# Designing an antibody Fv against an HtaA domain

The target is an HtaA domain-containing protein from Micrococcaceae.

Target sequence: MTVYPLELEWGLKNSFIAYLEALPDGRIEEHNGATRRDDVFVLPGRQQAGDNSFAFTGTIHFYGHHGVLDVTLDKFSLEHFGNRAVVYAEVSGVRIPVAQLAEVEAGDRTVLHSESVTLTDDGAAVLGGVYPPGASLAPLTIRSTH

Starting Fv, numbered sequentially along each chain: VH: EVQLQESGAELMKPGASVKISCKATGYTIIDYVTEWIKQRPGHSLEWIGEIALLMNYAYYNEKVKGKVTFTADASSNTAYMQLSSLTSEDSAVYYCARADGGFRYWGQGTTLTVSS VL: DIELTQSPATLSVTPGDSVSLSCRASQSVSKYLHWYQQKSHESPRLLIKYATQSLSGIPSRFSGSGSGTDFTLSINSVETEDFGVYFCQQTFSGPFTFGGGTKLDIK

Structure prediction before any mutation:
């Protein structure tokens, strides 16, 4: 009763996903509970102690260009600070901030939502350096599944 | 509408160099991989390699390493393939293509003839 | 390099017949196998991508099946416009490679 099941719903960056899907050897793989629905990644998770932290399970693997692009994002988490938040992922065993959220909102079944999601410096490196820091990312939603 | 327009047929002497162009319309070449393919008369297709401007990356079939160089000009939306030190083995039709998983869109082909 | 072996080399049929073209890979290419048609003096045309996926503008009589090492292109009720050469291609691992082709002729 103290923890409701949650899902992270995030498309990451639509142009990046479209680029990978057009590559002849491009692969986008979801593991460990991660799925994809309508071009949005869906990761199960829960709120952690302290009301402002969320942890998600699931792994997303991006591959292309004969292995030049070979990135695994794991252990997604989000830290919420007022109307802002930061999304983290583990890459090669290192927890990095991937994106910043502004104008964070909540609703009845929407625990957290933002249309203002931007790429961090470290996140830019994760996406192969093809987008500058501050580039606009897909909207992000954390939703109660119950 | 996506189209790829290659440069015209070339007649070249052994030892020369040639540059084949592939102008894209209906999309921006920086956003897609451009593939290059060779076909000798009566033979199958042979992949030469690819250039991806978004990743600042080019990959060549080992069989053509040192003979082929890919470049592109984003402002003219045109990709290029240069072949050097031409021999009769280089006589073929050369295609550019845009990938969408498989090679979805193809240029009309450039016939290269190398003769002494 | 991953070798693709196509069989038969030539297939002679009467319009209206249904046919199957085989492509075998020297090692698994998962689903990363594509089929092309090439008519005389034309660029290749992508028929099927990722072993089974249809493309818009390609007649529904073309279908693909298989995974791993064994792949089939099927043409139900061949039409006169279908005669030409068919190539398979793998894009699982570089260098990308094509099969030797199957020529579809009028009987």

Every structure and every effect on binding that follows is a computer's prediction rather than a measurement.

## 1. L:Phe92Tyr

We begin in CDR-L3, with H: and L: marking the antibody's heavy and light chains and target residues left unprefixed. L:Phe92 rests against Arg27 and hydrogen-bonds to it through its own backbone. This swap adds a hydroxyl to the ring.

Predicted binding is essentially unchanged, so the starting design remains the incumbent, our best so far. Tyrosine makes the same contacts, and its hydroxyl appears to find no partner.

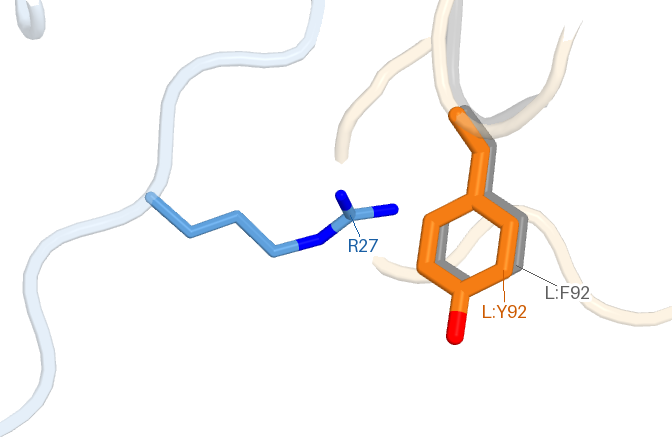
L:Phe92Tyr beside Arg27, with the old side chain in gray, the new one in orange and the target in blue. Here and below, any dashes link polar atoms that lie close in one sampled model; the discussion ignores those that don't recur across predictions.

## 2. H:Asp31Ser/Val33Phe/Ala52Ile

In CDR-H1, H:Asp31 grazes Tyr19 and H:Val33 sits against Leu23. In CDR-H2, H:Ala52 brushes Tyr19 and His65.

The modelled interface deteriorates sharply, and we discard the variant. It has no reliable placement on the target, so there are no new contacts to read. Enlarging two small side chains may overcrowd this area, but we cannot assign the damage to any one swap.

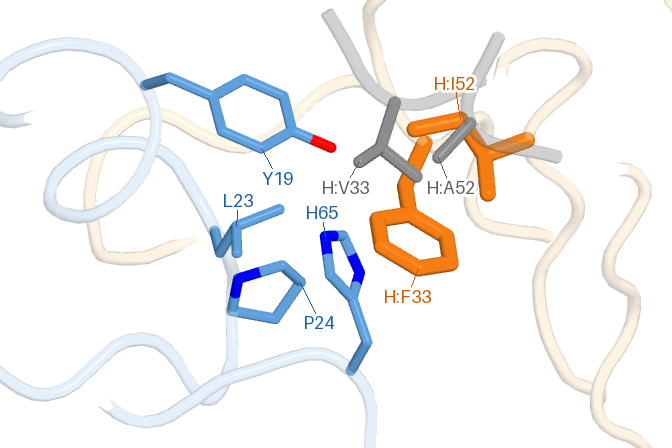
H:Val33Phe/Ala52Ile with the target's Tyr19, Leu23, Pro24 and His65.

## 3. H:Ala52Ser

Now take H:Ala52 alone, with its faint contacts to Tyr19 and His65, and give it a hydroxyl.

The variant is predicted to bind about as well as the incumbent, which stays. Serine hydrogen-bonds to Tyr19, while His65 gains a contact with H:Val33 and a hydrogen bond with H:Glu50. Why does that bring no gain? Perhaps the new bonds only repay the cost of taking polar groups out of water.

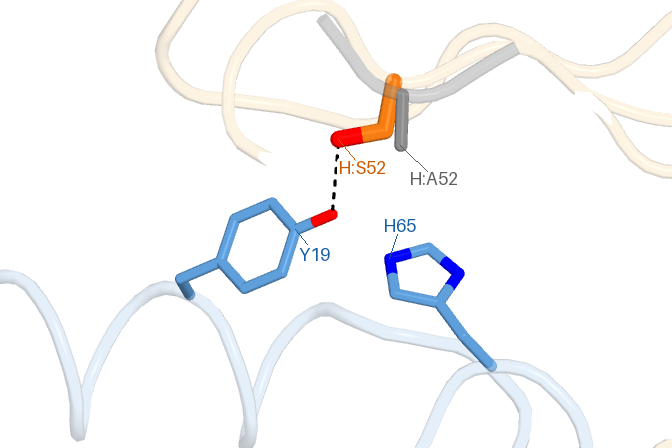
H:Ala52Ser next to Tyr19 and His65.

## 4. L:Gly94Asn

L:Gly94, in CDR-L3, only skims His66. Here it acquires a polar side chain.

This swap is predicted to diminish binding, and glycine stays. Asparagine does lie against His66, so more contact need not mean a better interface. The loop may need glycine's backbone freedom or the room it leaves, though the contacts do not show this.

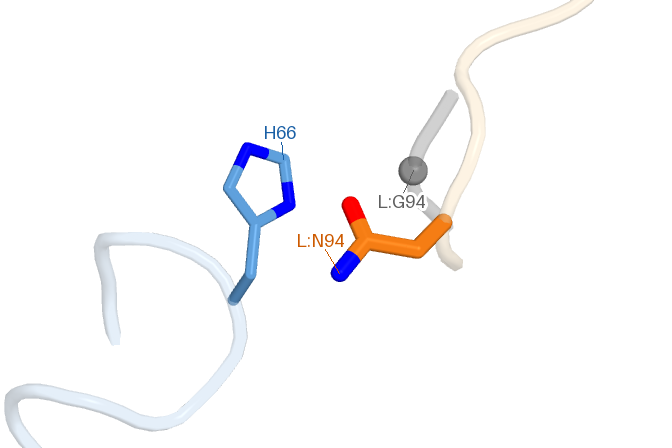
L:Gly94Asn beside His66.

## 5. H:Tyr32Lys/Gly101Leu and L:Tyr32Phe

H:Tyr32 leans on Ala22, and H:Gly101 in CDR-H3 makes a backbone-to-backbone hydrogen bond with that same residue. Over in CDR-L1, L:Tyr32 lies against Asp25 and Arg27 and hydrogen-bonds to the Gly26 backbone.

The modelled interface holds roughly level, and none of these swaps is kept. H:Lys32 finds no stable contact, H:Leu101 preserves the backbone bond, and H:Val33 shifts from Leu23 to Tyr19. L:Phe32 gives up the hydrogen bond but spreads along Pro24 to Arg27. Its ring may matter more than the missing hydroxyl, although gains and losses could be cancelling.

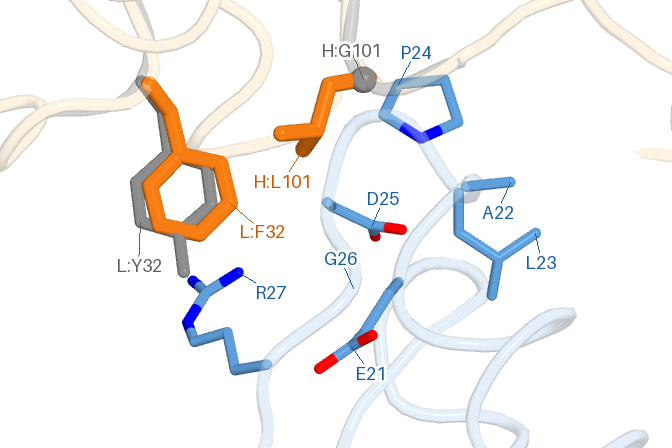
L:Tyr32Phe and H:Gly101Leu along the target stretch from Glu21 to Arg27.

## 6. H:Val33Leu/Ala52Ser and L:Leu33Phe

We return to H:Val33, against Leu23, and H:Ala52, lightly touching Tyr19 and His65. L:Leu33, in CDR-L1, has no consistent contact with the target.

The variant is predicted to bind more weakly and is set aside. H:Leu33 reaches Leu23, Pro24 and His65, serine again bonds to Tyr19, and L:Phe33 stays off the target. Meanwhile, the hydrogen bonds from H:Tyr57 to the His65 backbone and from L:Tyr32 to the Gly26 backbone disappear. Serine alone was neutral, so suspicion falls on the two bulkier residues, either of which could nudge the loops out of position.

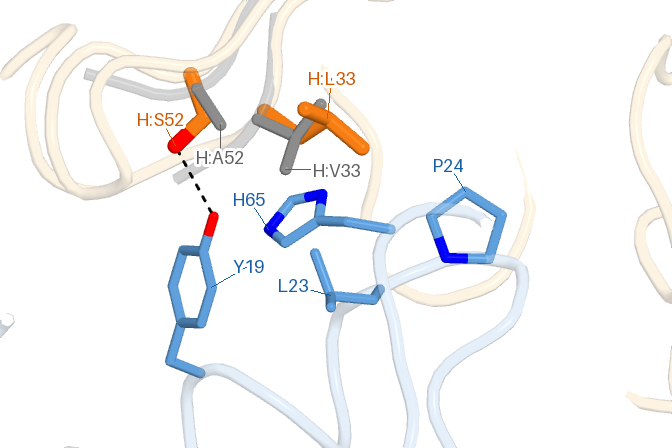
H:Val33Leu/Ala52Ser with Tyr19, Leu23, Pro24 and His65.

## 7. L:Tyr32Thr

Recall that L:Tyr32 covers Asp25 and Arg27 and bonds to the Gly26 backbone. Threonine offers a hydroxyl on a much shorter side chain.

Here the modelled interface deteriorates, so tyrosine stays. Threonine manages only a glancing contact with Pro24. Set beside the phenylalanine in variant 5, this suggests that the position needs the reach and broad face of an aromatic ring.

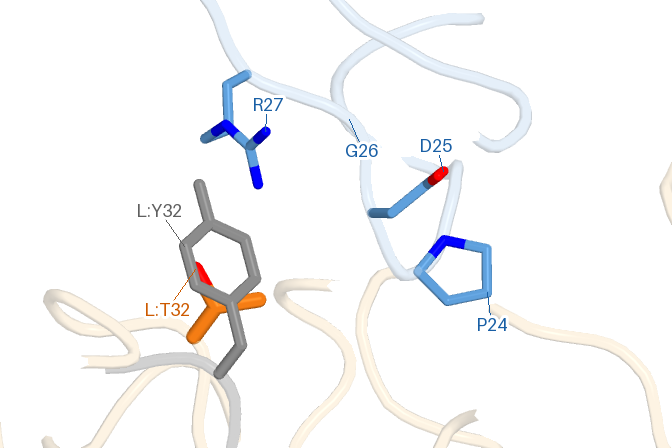
L:Tyr32Thr opposite Pro24, Asp25, Gly26 and Arg27.

## 8. L:Tyr50Phe/Gly94Leu

Both old residues touch the target lightly: L:Tyr50, in CDR-L2, at Glu21, Leu23 and Pro24, and L:Gly94 at His66.

Together the swaps are predicted to diminish binding, and we keep neither. L:Phe50 still brushes Leu23 and Pro24 but misses Glu21. L:Leu94 presses on His66, which loses its hydrogen bond with H:Glu50 and its contact with H:Tyr59. The H:Tyr57 bond to the His65 backbone goes too. Given the asparagine result, a side chain at L:94 plausibly disturbs this histidine pair, though the lost L:Tyr50 hydroxyl may contribute.

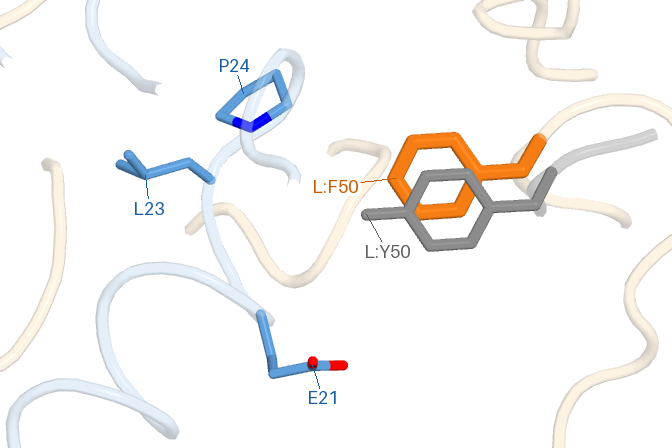
L:Tyr50Phe near Glu21, Leu23 and Pro24.

## 9. H:Ala52Ser/Leu54Phe

Both positions are in CDR-H2. H:Ala52 is just within reach of Tyr19 and His65, while H:Leu54 nestles against Tyr19 and Val130.

This pair is predicted to boost binding, and the variant becomes the incumbent. Phenylalanine keeps leucine's partners and adds Phe16 and Tyr131. Serine brings its Tyr19 bond, and His65 again engages H:Val33 and H:Glu50, although L:Tyr32 loses its bond to Gly26. Since serine alone changed little, the likely driver is the larger ring covering an aromatic, hydrophobic patch, possibly with serine's help.

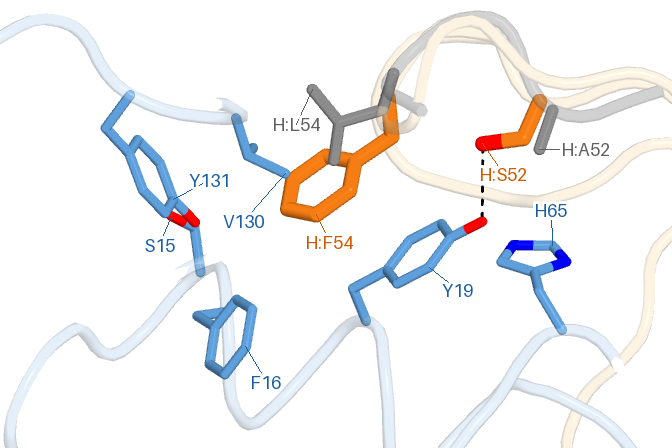
H:Ala52Ser/Leu54Phe among Phe16, Tyr19, His65, Val130 and Tyr131.

## 10. H:Tyr59Gln

Further along CDR-H2, H:Tyr59 lies against His66. We trade its ring for a flexible amide.

Predicted binding hardly moves, and the incumbent stands. Glutamine also rests on His66, so this contact does not seem to require an aromatic residue.

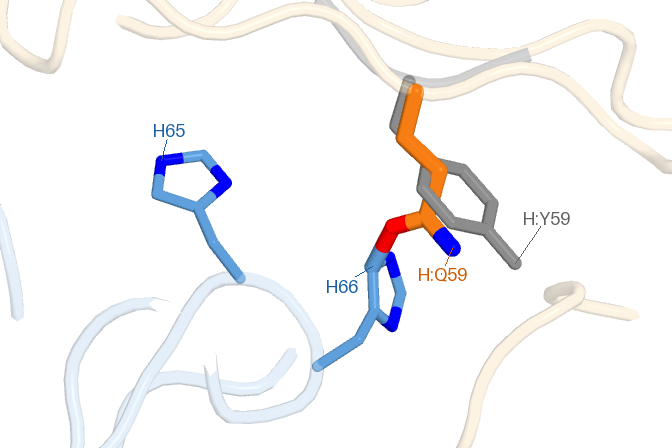
H:Tyr59Gln beside His65 and His66.

## 11. H:Phe54Gln and L:Gly94Leu/Phe96Arg

H:Phe54 covers Phe16, Tyr19, Val130 and Tyr131. In CDR-L3, L:Gly94 now makes a backbone hydrogen bond to His66, and L:Phe96 contacts Pro24, Asp25 and His66.

The variant is predicted to bind far more weakly, and all three swaps are dropped. No trustworthy binding geometry emerges. Replacing two interface rings with polar or charged groups probably sacrifices hydrophobic packing, even with Asp25 nearby as a possible partner for arginine. Leucine at L:94 is already suspect, so we cannot apportion the loss.

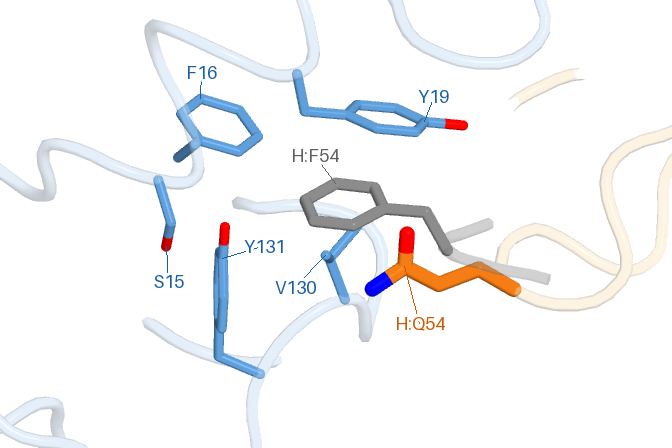
H:Phe54Gln with Phe16, Tyr19, Val130 and Tyr131.

## 12. L:Tyr50Trp

In the incumbent, L:Tyr50 makes only passing contact with Glu21 and Leu23. Tryptophan gives it a larger ring system.

The modelled interface is much as before, so we keep tyrosine. Tryptophan merely grazes Glu21 and Pro24, while L:Tyr32 regains its Gly26 bond. The position is probably too peripheral for extra surface to pay.

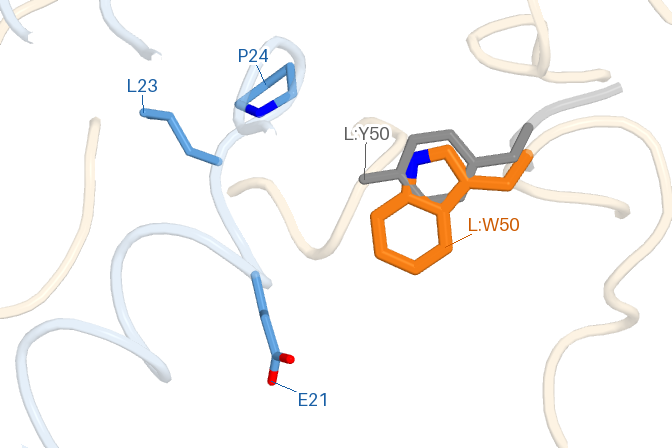
L:Tyr50Trp near Glu21, Leu23 and Pro24.

## 13. H:Met55Phe/Ala99Gly and L:Phe92Tyr

H:Met55, in CDR-H2, lies among Tyr19, His65 and Val130. H:Ala99, in CDR-H3, touches Pro24, and L:Phe92 has its ring contact and backbone bond with Arg27.

The modelled interface improves, and all three swaps pass into the new incumbent. H:Phe55 retains methionine's partners and reaches Leu69 as well. H:Gly99 only brushes Ala22 and Pro24, and L:Tyr92 behaves as in variant 1, where it was neutral. A rigid ring filling the hydrophobic site is an attractive explanation, but glycine could also help CDR-H3 settle, and no variant separates the two.

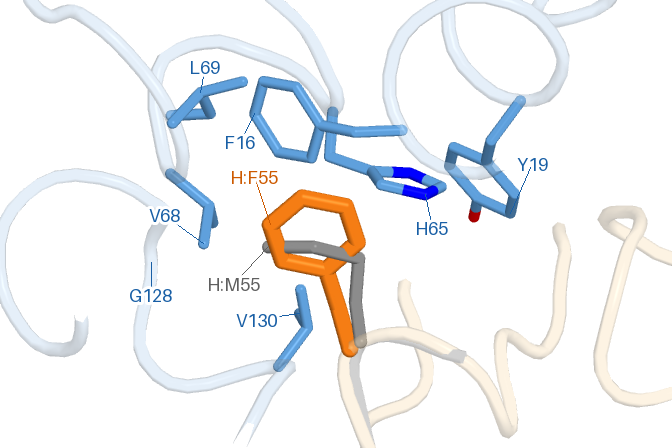
H:Met55Phe with Tyr19, His65, Leu69 and Val130.

## 14. H:Phe55Tyr/Asp100Gly/Gly101Thr

H:Phe55 contacts Tyr19, His65, Leu69 and Val130. In CDR-H3, H:Asp100 skims Ala22, and H:Gly101 holds it through a backbone-to-backbone hydrogen bond.

These swaps are predicted to diminish binding greatly, and the incumbent stays. H:Tyr55 loses Leu69. H:Gly100 and H:Thr101 touch the Glu21 to Pro24 stretch only faintly, and the Ala22 bond is gone. H:Val33 lets go of Leu23 and His65, and H:Glu50 loses its His65 bond, although L:Tyr32 recovers its bond to Gly26.

The added hydroxyl may suit the hydrophobic site poorly, or CDR-H3 may have changed shape. Leucine at H:101 preserved the backbone bond in variant 5, so simply having a side chain there is unlikely to be the problem.

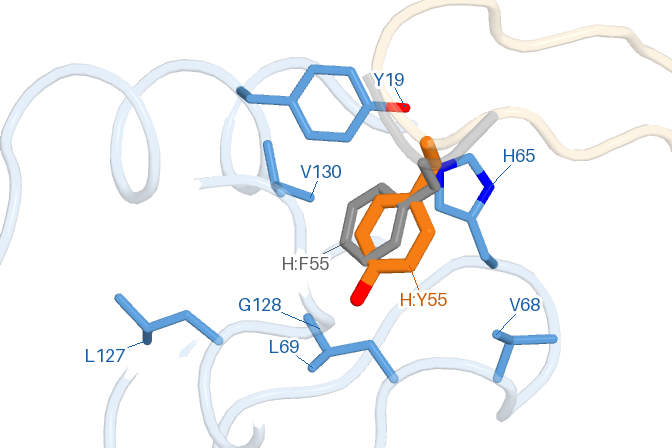
H:Phe55Tyr with Tyr19, His65, Val68, Leu69 and Val130.

## 15. H:Tyr57Leu

H:Tyr57, in CDR-H2, now lies against His65 and Val68, without the hydrogen bond it made in the starting design. Leucine is smaller and purely aliphatic.

The variant is predicted to bind more tightly and takes over as incumbent. Leucine touches the same residues, so the contacts alone do not explain the gain. It may fit more snugly against Val68 while removing a hydroxyl that has no partner on the target.

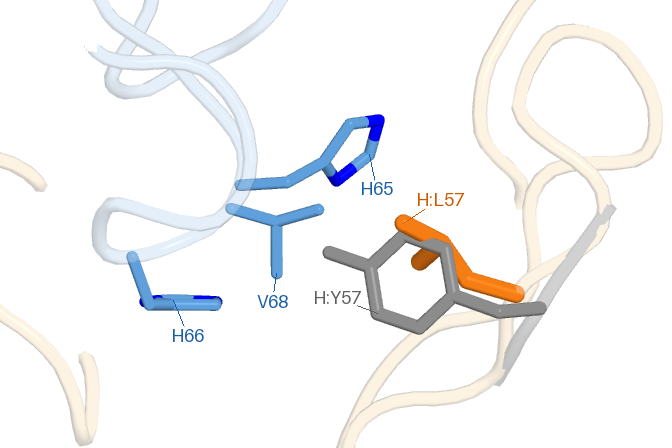
H:Tyr57Leu beside His65, His66 and Val68.

## 16. H:Leu57Ile/Tyr59Lys/Gly99Asn

H:Leu57 sits against His65 and Val68, H:Tyr59 against His66, and H:Gly99 just at the edge of Ala22 and Pro24.

Predicted binding falls steeply, and we keep the incumbent. The variant cannot be placed on the target with any certainty. Isoleucine branches closer to the backbone, lysine puts a positive charge near His66, and asparagine may crowd Pro24. Any of these could be responsible.

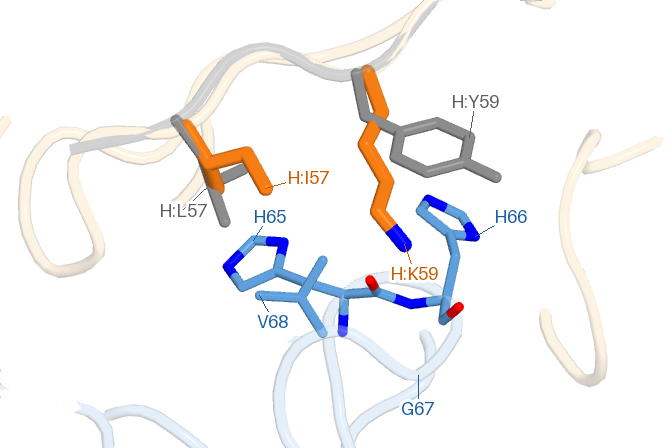
H:Leu57Ile/Tyr59Lys, laid onto the incumbent's pose, with His65, His66, Gly67 and Val68.

## The resulting design

The best design is variant 15, which carries H:Ala52Ser/Leu54Phe/Met55Phe/Tyr57Leu/Ala99Gly and L:Phe92Tyr. It is predicted to bind far more tightly than the starting Fv, and its interface is modelled with confidence.

Final sequence: VH: EVQLQESGAELMKPGASVKISCKATGYTIIDYVTEWIKQRPGHSLEWIGEISLFFNLAYYNEKVKGKVTFTADASSNTAYMQLSSLTSEDSAVYYCARGDGGFRYWGQGTTLTVSS VL: DIELTQSPATLSVTPGDSVSLSCRASQSVSKYLHWYQQKSHESPRLLIKYATQSLSGIPSRFSGSGSGTDFTLSINSVETEDFGVYFCQQTYSGPFTFGGGTKLDIK

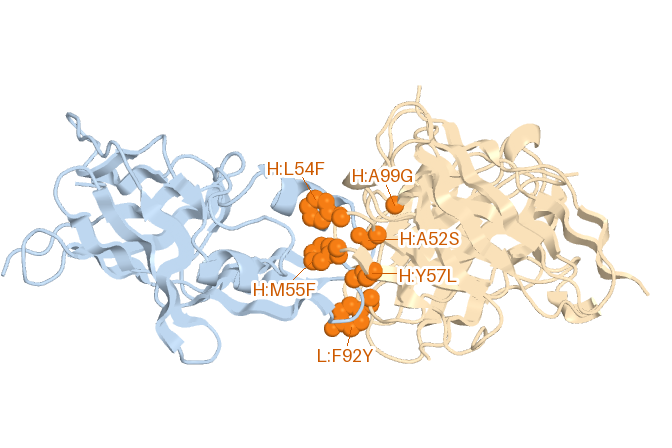
The whole final complex, with the target in pale blue, the binder in pale orange and the side chains that differ from the start as orange spheres.

## What this target wants

Above all, the predictions favor a hydrophobic CDR-H2. Phenylalanines at H:54 and H:55 cover the patch formed by Phe16, Tyr19, Leu69 and Val130, and leucine at H:57 meets His65 and Val68. Beside them, a small H:Ser52 bonds to Tyr19, and H:Glu50 bonds to both His65 and His66.

Along the Ala22 to Arg27 stretch, they favor aromatic rings and hydrogen bonds involving the backbone. H:Phe103 and L:Phe96 lie against Pro24, whose backbone bonds to L:Thr91, while the CDR-H3 backbone holds Ala22. Rings at L:32 and L:92 flank Arg27, and either phenylalanine or tyrosine appears to serve. There is also some latitude at L:50, which accepts tryptophan, and H:59, which accepts glutamine.

The predictions argue against shrinking L:32 or giving L:94 a side chain. With less certainty, because those swaps came in groups, they also discourage extra bulk at H:33, H:52 and H:99, more polar replacements for the phenylalanines at H:54, H:55 and L:96, and changes that cost CDR-H3 its backbone bond to Ala22.